Tuning a minibinder against a NifU family protein

The target is a SUF system NifU family Fe-S cluster assembly protein from Roseimicrobium.

Target sequence: MLTPEVCEAVLRDHYRNPRHRGVCEGALQREKVENPACGDVVTLTLCLSSEPEPAITCARFEGAGCAASQAGASLVLSMVQGLKTEEASRLLDRFCEVMTSGSADPEAHHEEFGDAGALLSLARFPARVVCATLAAQLLRAVLAEQG

Starting minibinder: SERYKRMFRIIVLDGDLDSKGAVEVYEALLAIMKAEGHSQEELLDFLLYAMRVLREVEERERRRRQ

A model of the two together, with the target as the first chain:
């Protein structure tokens, strides 16, 4: 369950031990976004399967200057690994909608987002939400171009 | 650091700020800590502490509305 104590532990863990940091070897796409509020930069590389319904075979990030953007990238990329791009897009749209809603209960979304639901604990800090969703917003934009 | 955690708590709780005010103070102190070169670990510790204080502020606000 995503109690406040668990959310803190998840955020700390994904900041200290970020998953999917690096560059995808042979990546076809390299995209970049800057957080205008704090100057944080996130760079994504992405590999997809070549099937009619492509799946995310690799998604990695570099950059991220603050805890929210690093934990955010780590959690979001973990959430979408292996998903078909259509499903990943729907999930990312939903995640960003809930994150920017102004108030959200992590426990209410644990099944939906898994551990990425811990990021919802930041919903009352608008500038942290911008940081925490950088990777999600960039990835959803990249995936929208696949359609 | 412990200094910024104490400042945050005093300004926000003793100053009786609402949640919007608490968030504004957090961002102001965060900016100062960044300018002073505090480590990413210190900034994370401060964020997590601010989250705890904000929950206290929100509880106080909820009780006052009832």
């Amino acid at each position: 369950m995503l109690t406040p104590e668990v959310c803190e532990a998840v955020l700390r863990d994904h900041y200290r031990n970020p998953r999917h940091r690096g560059v995808c070897e042979g990546a076809l796409q390299r995209e970049k976004v800057e957080n205008p509020a704090c100057g944080d930069v996130v760079t994504l590389t992405l590999c997809l399967s070549s099937e009619p319904e492509p799946a995310i075979t690799c998604a990695r990030f570099e950059g991220a200057g603050c805890a929210a953007s690093q934990a955010g990238a780590s959690l979001v990329l973990s959430m979408v690994q292996g998903l078909k791009t259509e499903e990943a897009s729907r999930l990312l749209d939903r995640f960003c909608e809930v994150m920017t809603s102004g108030s959200a209960d992590p426990e209410a979304h644990h099944e939906e987002f898994g551990d990425a639901g811990a990021l919802l604990s930041l919903a009352r800090f608008p500038a942290r939400v911008v940081c925490a969703t950088l990777a999600a917003q960039l990835l959803r934009a990249v995936l929208a171009e696949q359609g | 650091s412990e200094r910024y955690k104490r400042m945050f708590r005093i300004i926000v709780l003793d100053g009786d700020l609402d949640s919007k005010g608490a968030v504004e103070v957090y961002e102001a102190l965060l900016a100062i800590m960044k300018a002073e070169g505090h480590s990413q670990e210190e900034l994370l510790d401060f964020l997590l502490y601010a989250m705890r204080v904000l929950r206290e502020v929100e509880e106080r606000e909820r009780r006052r509305r009832q």

All structures and binding outcomes here are computer predictions, and none has been measured.

The first candidate makes four swaps in the binder: E to K at position 27, E to N at 41, D to G at 45 and E to S at 58. This variant is predicted to bind the target far worse. The original acids form salt bridges with the target's R128, R16, R12 and R124, respectively, while the variant cannot be placed reliably on the target. Losing so much charge pairing is a plausible cause, though no single swap can be blamed. The starting design remains the parent sequence, the best so far and the base for further swaps.

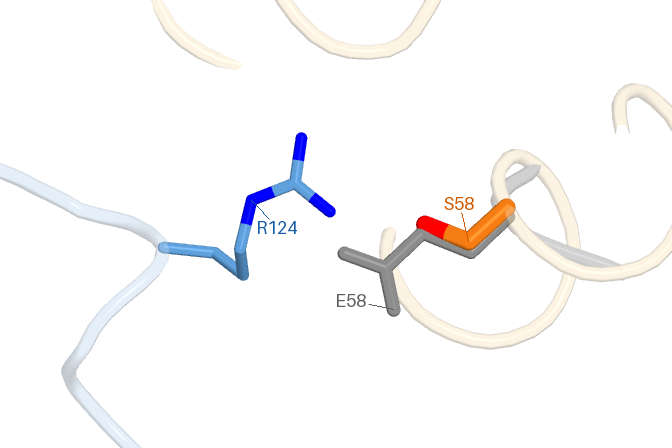
E to S at position 58 near the target's R124, with the variant laid onto the parent's pose and, as in all close-ups, the old side chain gray, the new one orange and target residues blue. Each close-up shows one of several predicted models, with close polar atoms joined by dashes; some don't hold up in repeat predictions, and the text doesn't count them.

For L to T at position 48, in the binder's third helix, the model reports greatly impaired binding. Leucine rests against the target's E8. Threonine keeps that contact and adds a hydrogen bond to the target's R12, but the binder's Q40 loses its hold on the target's Y15 and G65 backbone. The new bond apparently cannot make up for a smaller, more polar side chain that is less suited to a helix. The leucine stays.

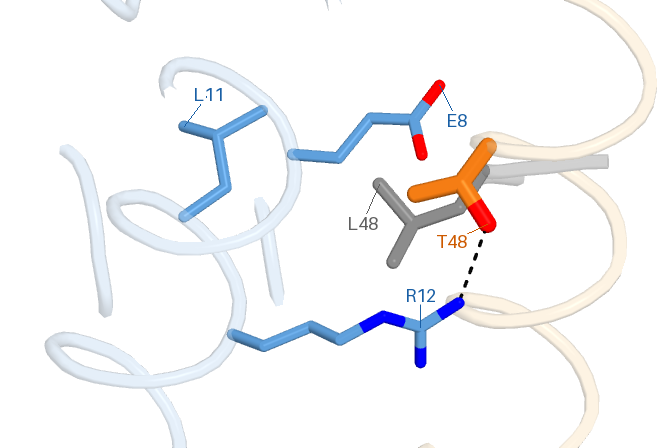
L to T at position 48, with the target's E8, L11 and R12.

Once E to L at position 58 is introduced, the predicted interaction strengthens. Glutamate both leans on the target's R124 and forms a salt bridge with it, whereas leucine keeps only the nonpolar contact. Arginine has a long hydrocarbon stem, and covering it may be worth more here than pairing with its charge. This candidate becomes the parent sequence.

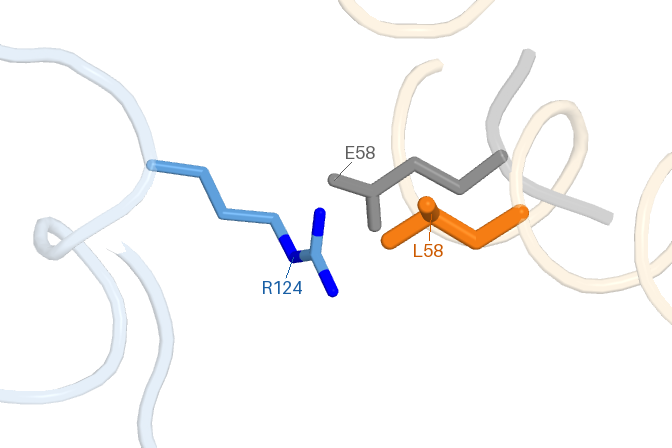
E to L at position 58, beside the target's R124.

When it comes to E to S at position 27, L to M at 44, L to F at 54 and L to Q at 58, predicted binding gets much worse. In the parent, E27 pairs with the target's R128, L44 nestles among its R12, Y15 and A67, and L54 and L58 cover the patch around its R124 and F125. The model finds no convincing pose for the variant, so the individual effects are unknown, and all four swaps are dropped.

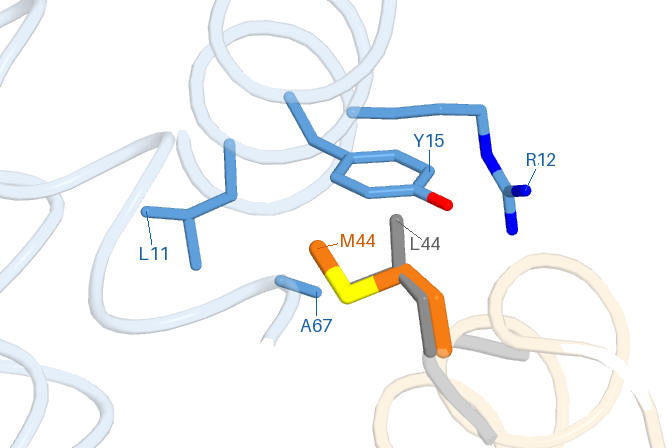
L to M at position 44, among the target's L11, R12, Y15 and A67.

The variant with L to I at position 30, Q to Y at 40, E to D at 41 and R to N at 52 is expected to bind far worse. The parent's L30 only grazes the target, but Q40 hydrogen bonds to the backbone of the target's A67, E41 bridges to its R12 and R16, and R52 pairs with its E8. Disturbing these polar links together may be why no dependable pose emerges. The parent is unchanged.

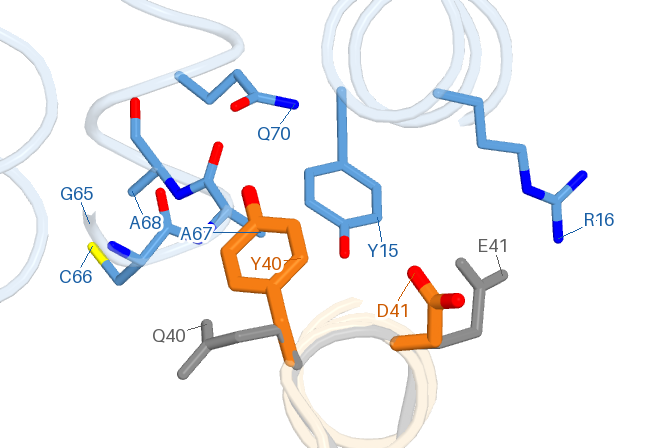
Q to Y at position 40 and E to D at 41, laid onto the parent's pose near the target's Y15, R16, C66 and A67.

Model output for E to D at position 42 shows essentially unaltered binding. Although it neighbors the binder's E41 in the third helix, neither acid makes lasting contact with the target, and the swap preserves the charge. It is not carried forward.

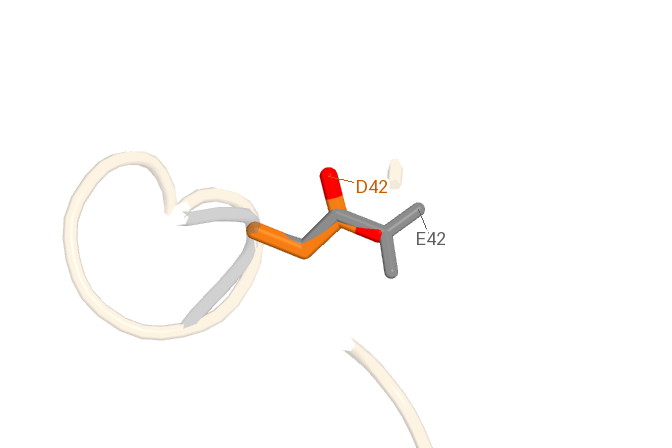
E to D at position 42, with no target residue close enough to draw.

With Y to F at position 26 and L to V at 54 introduced, the modelled interaction strengthens. Phenylalanine, in the second helix, lies against the target's F125 and R128 just as tyrosine does, minus the hydroxyl. Valine, in the third, stays on F125 but no longer reaches R124. The binder's K34 also stops sitting close to the like charge of R128. A trimmer nonpolar fit around F125 could explain the gain, but neither swap is tested alone. Both join the parent sequence.

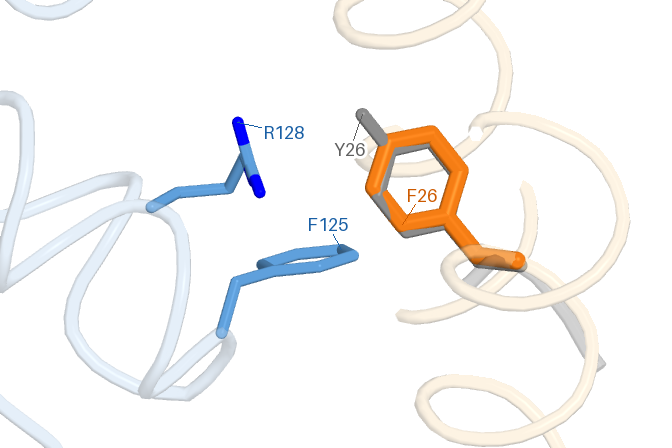
Y to F at position 26, against the target's F125 and R128.

As for I to E at position 32, predicted binding gets much worse. Neither residue at this second-helix position keeps in touch with the target, so the contacts do not explain the drop. One possibility is that isoleucine supports the binder's own fold. It is retained.

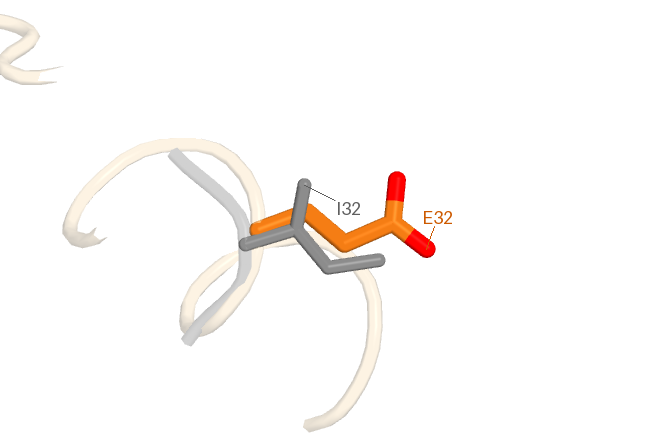
I to E at position 32, with no target residue near enough to show.

The variant with D to E at position 14 is predicted to bind about as well as the parent. This first-helix position is off the interface with either acid, so a little extra length probably matters little. The parent keeps its aspartate.

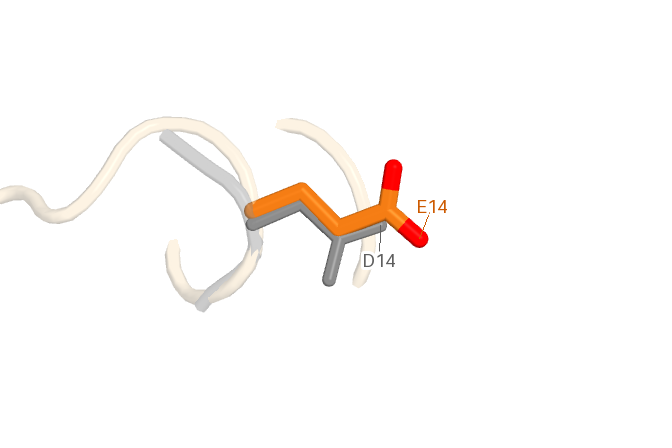
D to E at position 14, with no target residue within drawing range.

For L to V at position 47, the model reports impaired binding. Leucine reaches from the third helix to the target's L122 and R128, which the shorter valine only brushes. The binder's K34 also returns to the vicinity of R128, putting two positive charges close together. The site seems to need leucine's reach, and the swap is discarded.

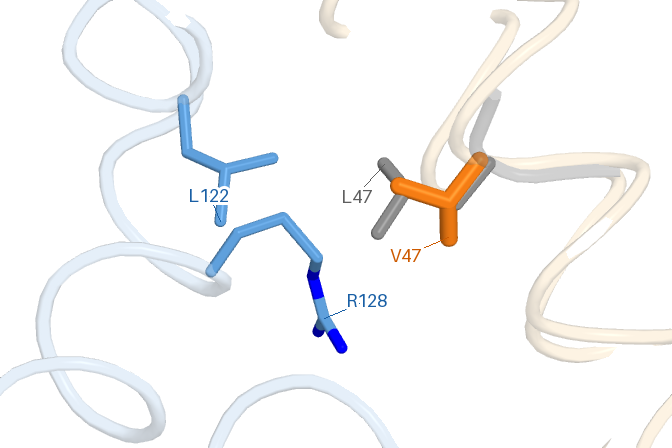
L to V at position 47, facing the target's L122 and R128.

Once E to Y at position 41 is in place, the predicted interaction weakens. Tyrosine hydrogen bonds to the target's R12 and lies against its Y15 and R16, but gives up glutamate's salt bridges to both arginines. Unlike position 58, this spot appears to value a negative charge over added surface contact. E41 stays.

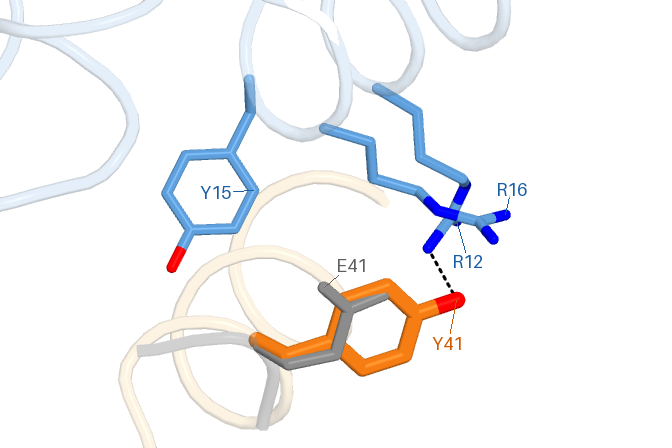
E to Y at position 41, with the target's R12, Y15 and R16.

When it comes to F back to Y at position 26, E to D at 41, L to V at 44 and D to P at 45, computed binding gets much worse. Y26 keeps the same partners, but D41 and P45 fall out of contact, losing their predecessors' salt bridges to the target's R12 and R16. V44 still meets the target's Y15 and A67 but misses R12. Proline may also distort the third helix. The damage seems centered on this stretch, though it cannot be assigned to one swap, and none is kept.

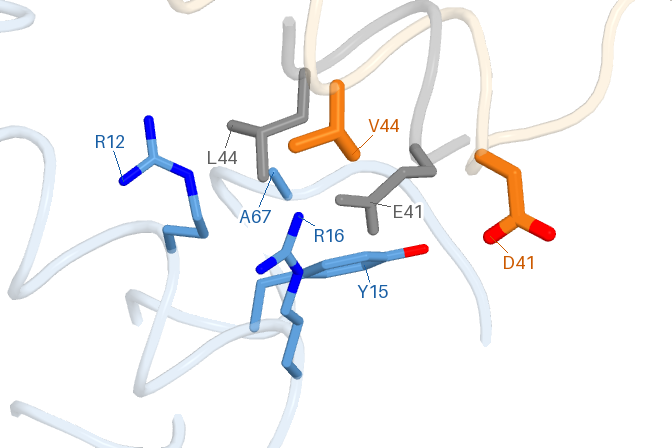
L to V at position 44 and E to D at 41, near the target's R12, Y15, R16 and A67.

The variant with L to Y at position 44 is predicted to bind far worse. Leucine fits between the target's R12, Y15 and A67, and with tyrosine the model cannot settle on a bound arrangement. The large, rigid ring probably does not suit that space, so the parent stands.

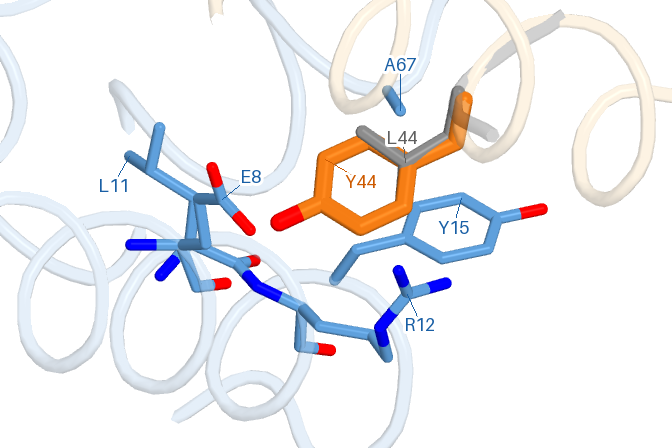
L to Y at position 44, laid onto the parent's pose among the target's E8, L11, R12, Y15 and A67.

Model output for S to M at position 19 points to impaired binding. Serine, in the second helix, hardly reaches the target's R124, while methionine lies against it. The contacts do not account for the loss, but they show that touching more of the target need not improve a prediction. Serine remains.

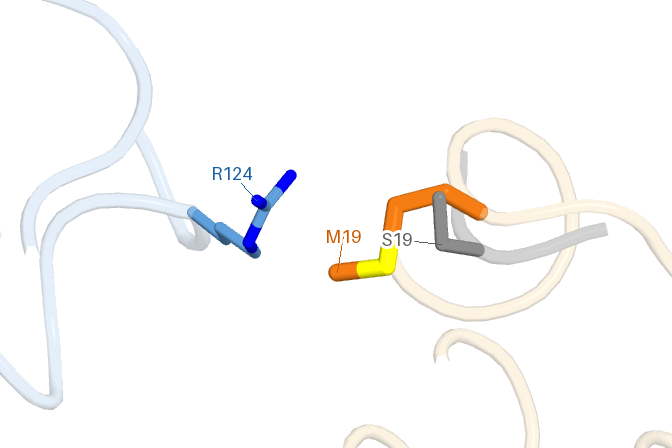
S to M at position 19, next to the target's R124.

Once V to R at position 23, E to D at 41, L to G at 44 and L to Y at 48 are introduced, the predicted interaction weakens sharply, leaving no trustworthy pose. Arginine puts a positive charge where valine touches the target's F125, in an already arginine-rich region. Aspartate shortens a salt-bridging side chain, glycine removes the one beside the target's Y15, and tyrosine adds bulk by its E8. Any of these could contribute, and all are left behind.

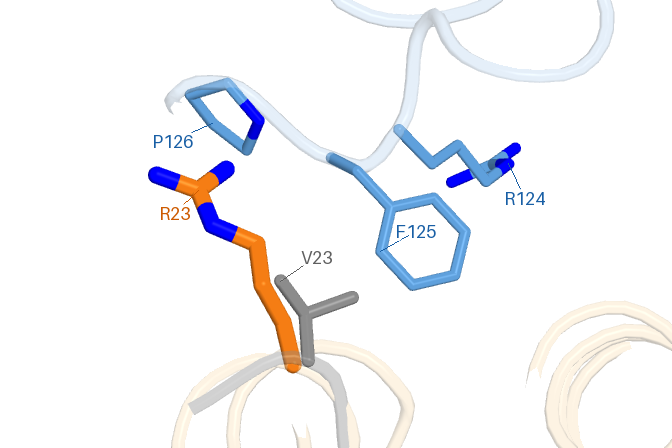
V to R at position 23, laid onto the parent's pose near the target's R124, F125 and P126.

With L to A at position 44, modelled binding gets much worse. Alanine still touches the target's Y15 but loses R12 and A67, and the binder's Q40 lets go of the target's C66 and A67 backbone. Since the larger tyrosine also fares badly on its own, this site seems to call for leucine's particular size and shape. L44 is kept.

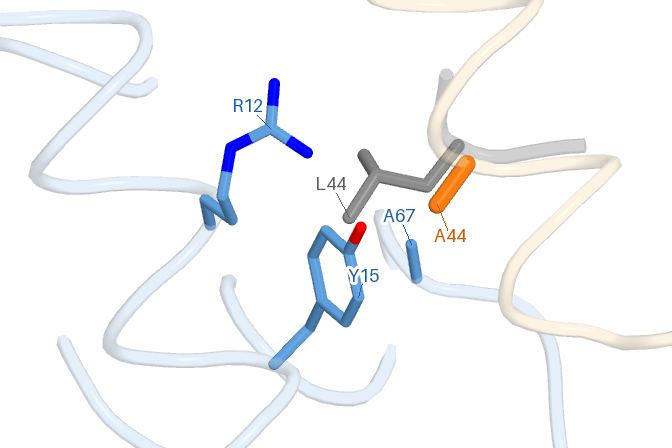
L to A at position 44, with the target's R12, Y15 and A67.

The variant with M to F at position 51 and R to A at 55 is expected to bind far worse. Methionine touches the target's S121, L122 and F125, while phenylalanine keeps S121 and trades the others for P4. Alanine loses arginine's contact with the target's P4 and its salt bridge to E8. Either the altered packing or the missing charge could be responsible, and the parent keeps both residues.

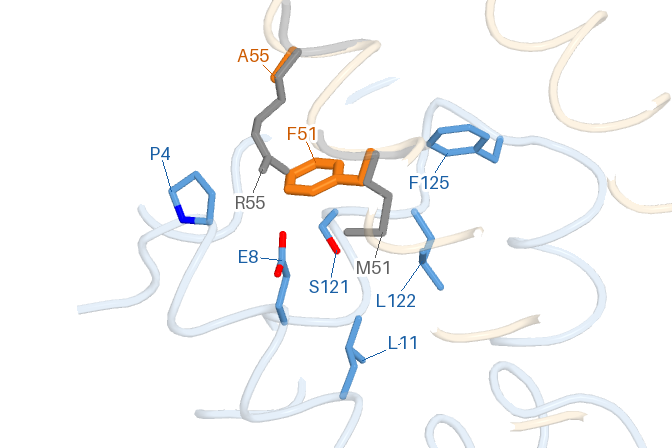
M to F at position 51 and R to A at 55, with the target's P4, E8, L11, S121, L122 and F125.

For I to E at position 10, D to S at 18, G to Q at 21 and Y to E at 49, the model reports improved binding. These sit in the first helix, a loop, the second helix and the third helix, respectively, and none holds on to the target before or after. Elsewhere, the binder's M51 gains contact with the target's L11, while its R52 comes close to the like-charged R12. The cause is unclear, though replacing a helical glycine or making the binder more negative might help indirectly. All four swaps are carried forward.

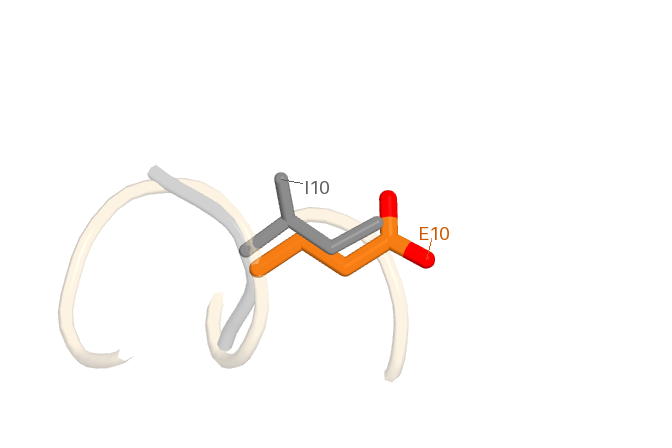
I to E at position 10, with no target residue close enough to appear.

That candidate is the best overall, with a confidently modelled interface and far better predicted binding than the start. It carries E to L at position 58, Y to F at 26, L to V at 54 and the four swaps just described.

Final minibinder: SERYKRMFREIVLDGDLSSKQAVEVFEALLAIMKAEGHSQEELLDFLLEAMRVVREVLERERRRRQ

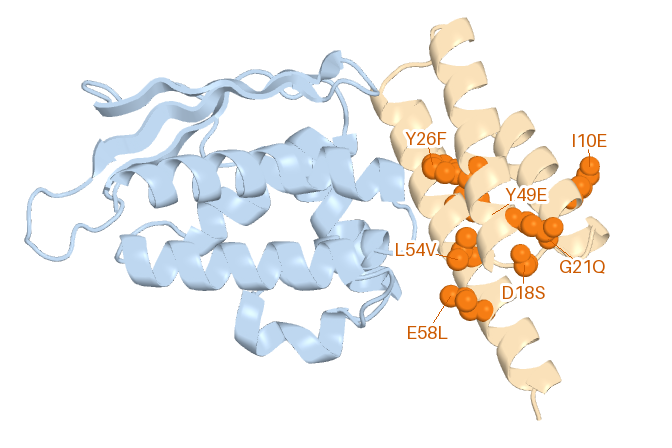
The whole final complex, with the target pale blue, the binder pale orange and side chains that differ from the start as orange spheres.

The predictions favor a binder that meets this target with closely fitted nonpolar side chains on its second and third helices. Leucine is preferred at binder position 44, between the target's R12, Y15 and A67, at 47, against L122 and R128, and at 48, beside E8. At 58, leucine beats glutamate against the target's R124. The binder's V23, F26, A50, M51 and V54 form a nonpolar cradle for the target's F125, although none is tested individually.

Around that packing, the favored design matches charges. The binder's E41 and D45 face the target's R12 and R16, its E27 pairs with R128, and its R52 and R55 pair with E8, while its Q40 hydrogen bonds to the target's backbone. Of these, only E41 is changed alone, and there the acid is preferred to tyrosine.

The predictions argue against shrinking the leucines at binder positions 44, 47 and 48, putting tyrosine at 44, or placing methionine at 19. They also discourage groups of swaps that strip out salt bridges. Positions off the interface need care too, since the model tolerates conservative swaps at 14 and 42 but strongly disfavors glutamate in place of the binder's I32.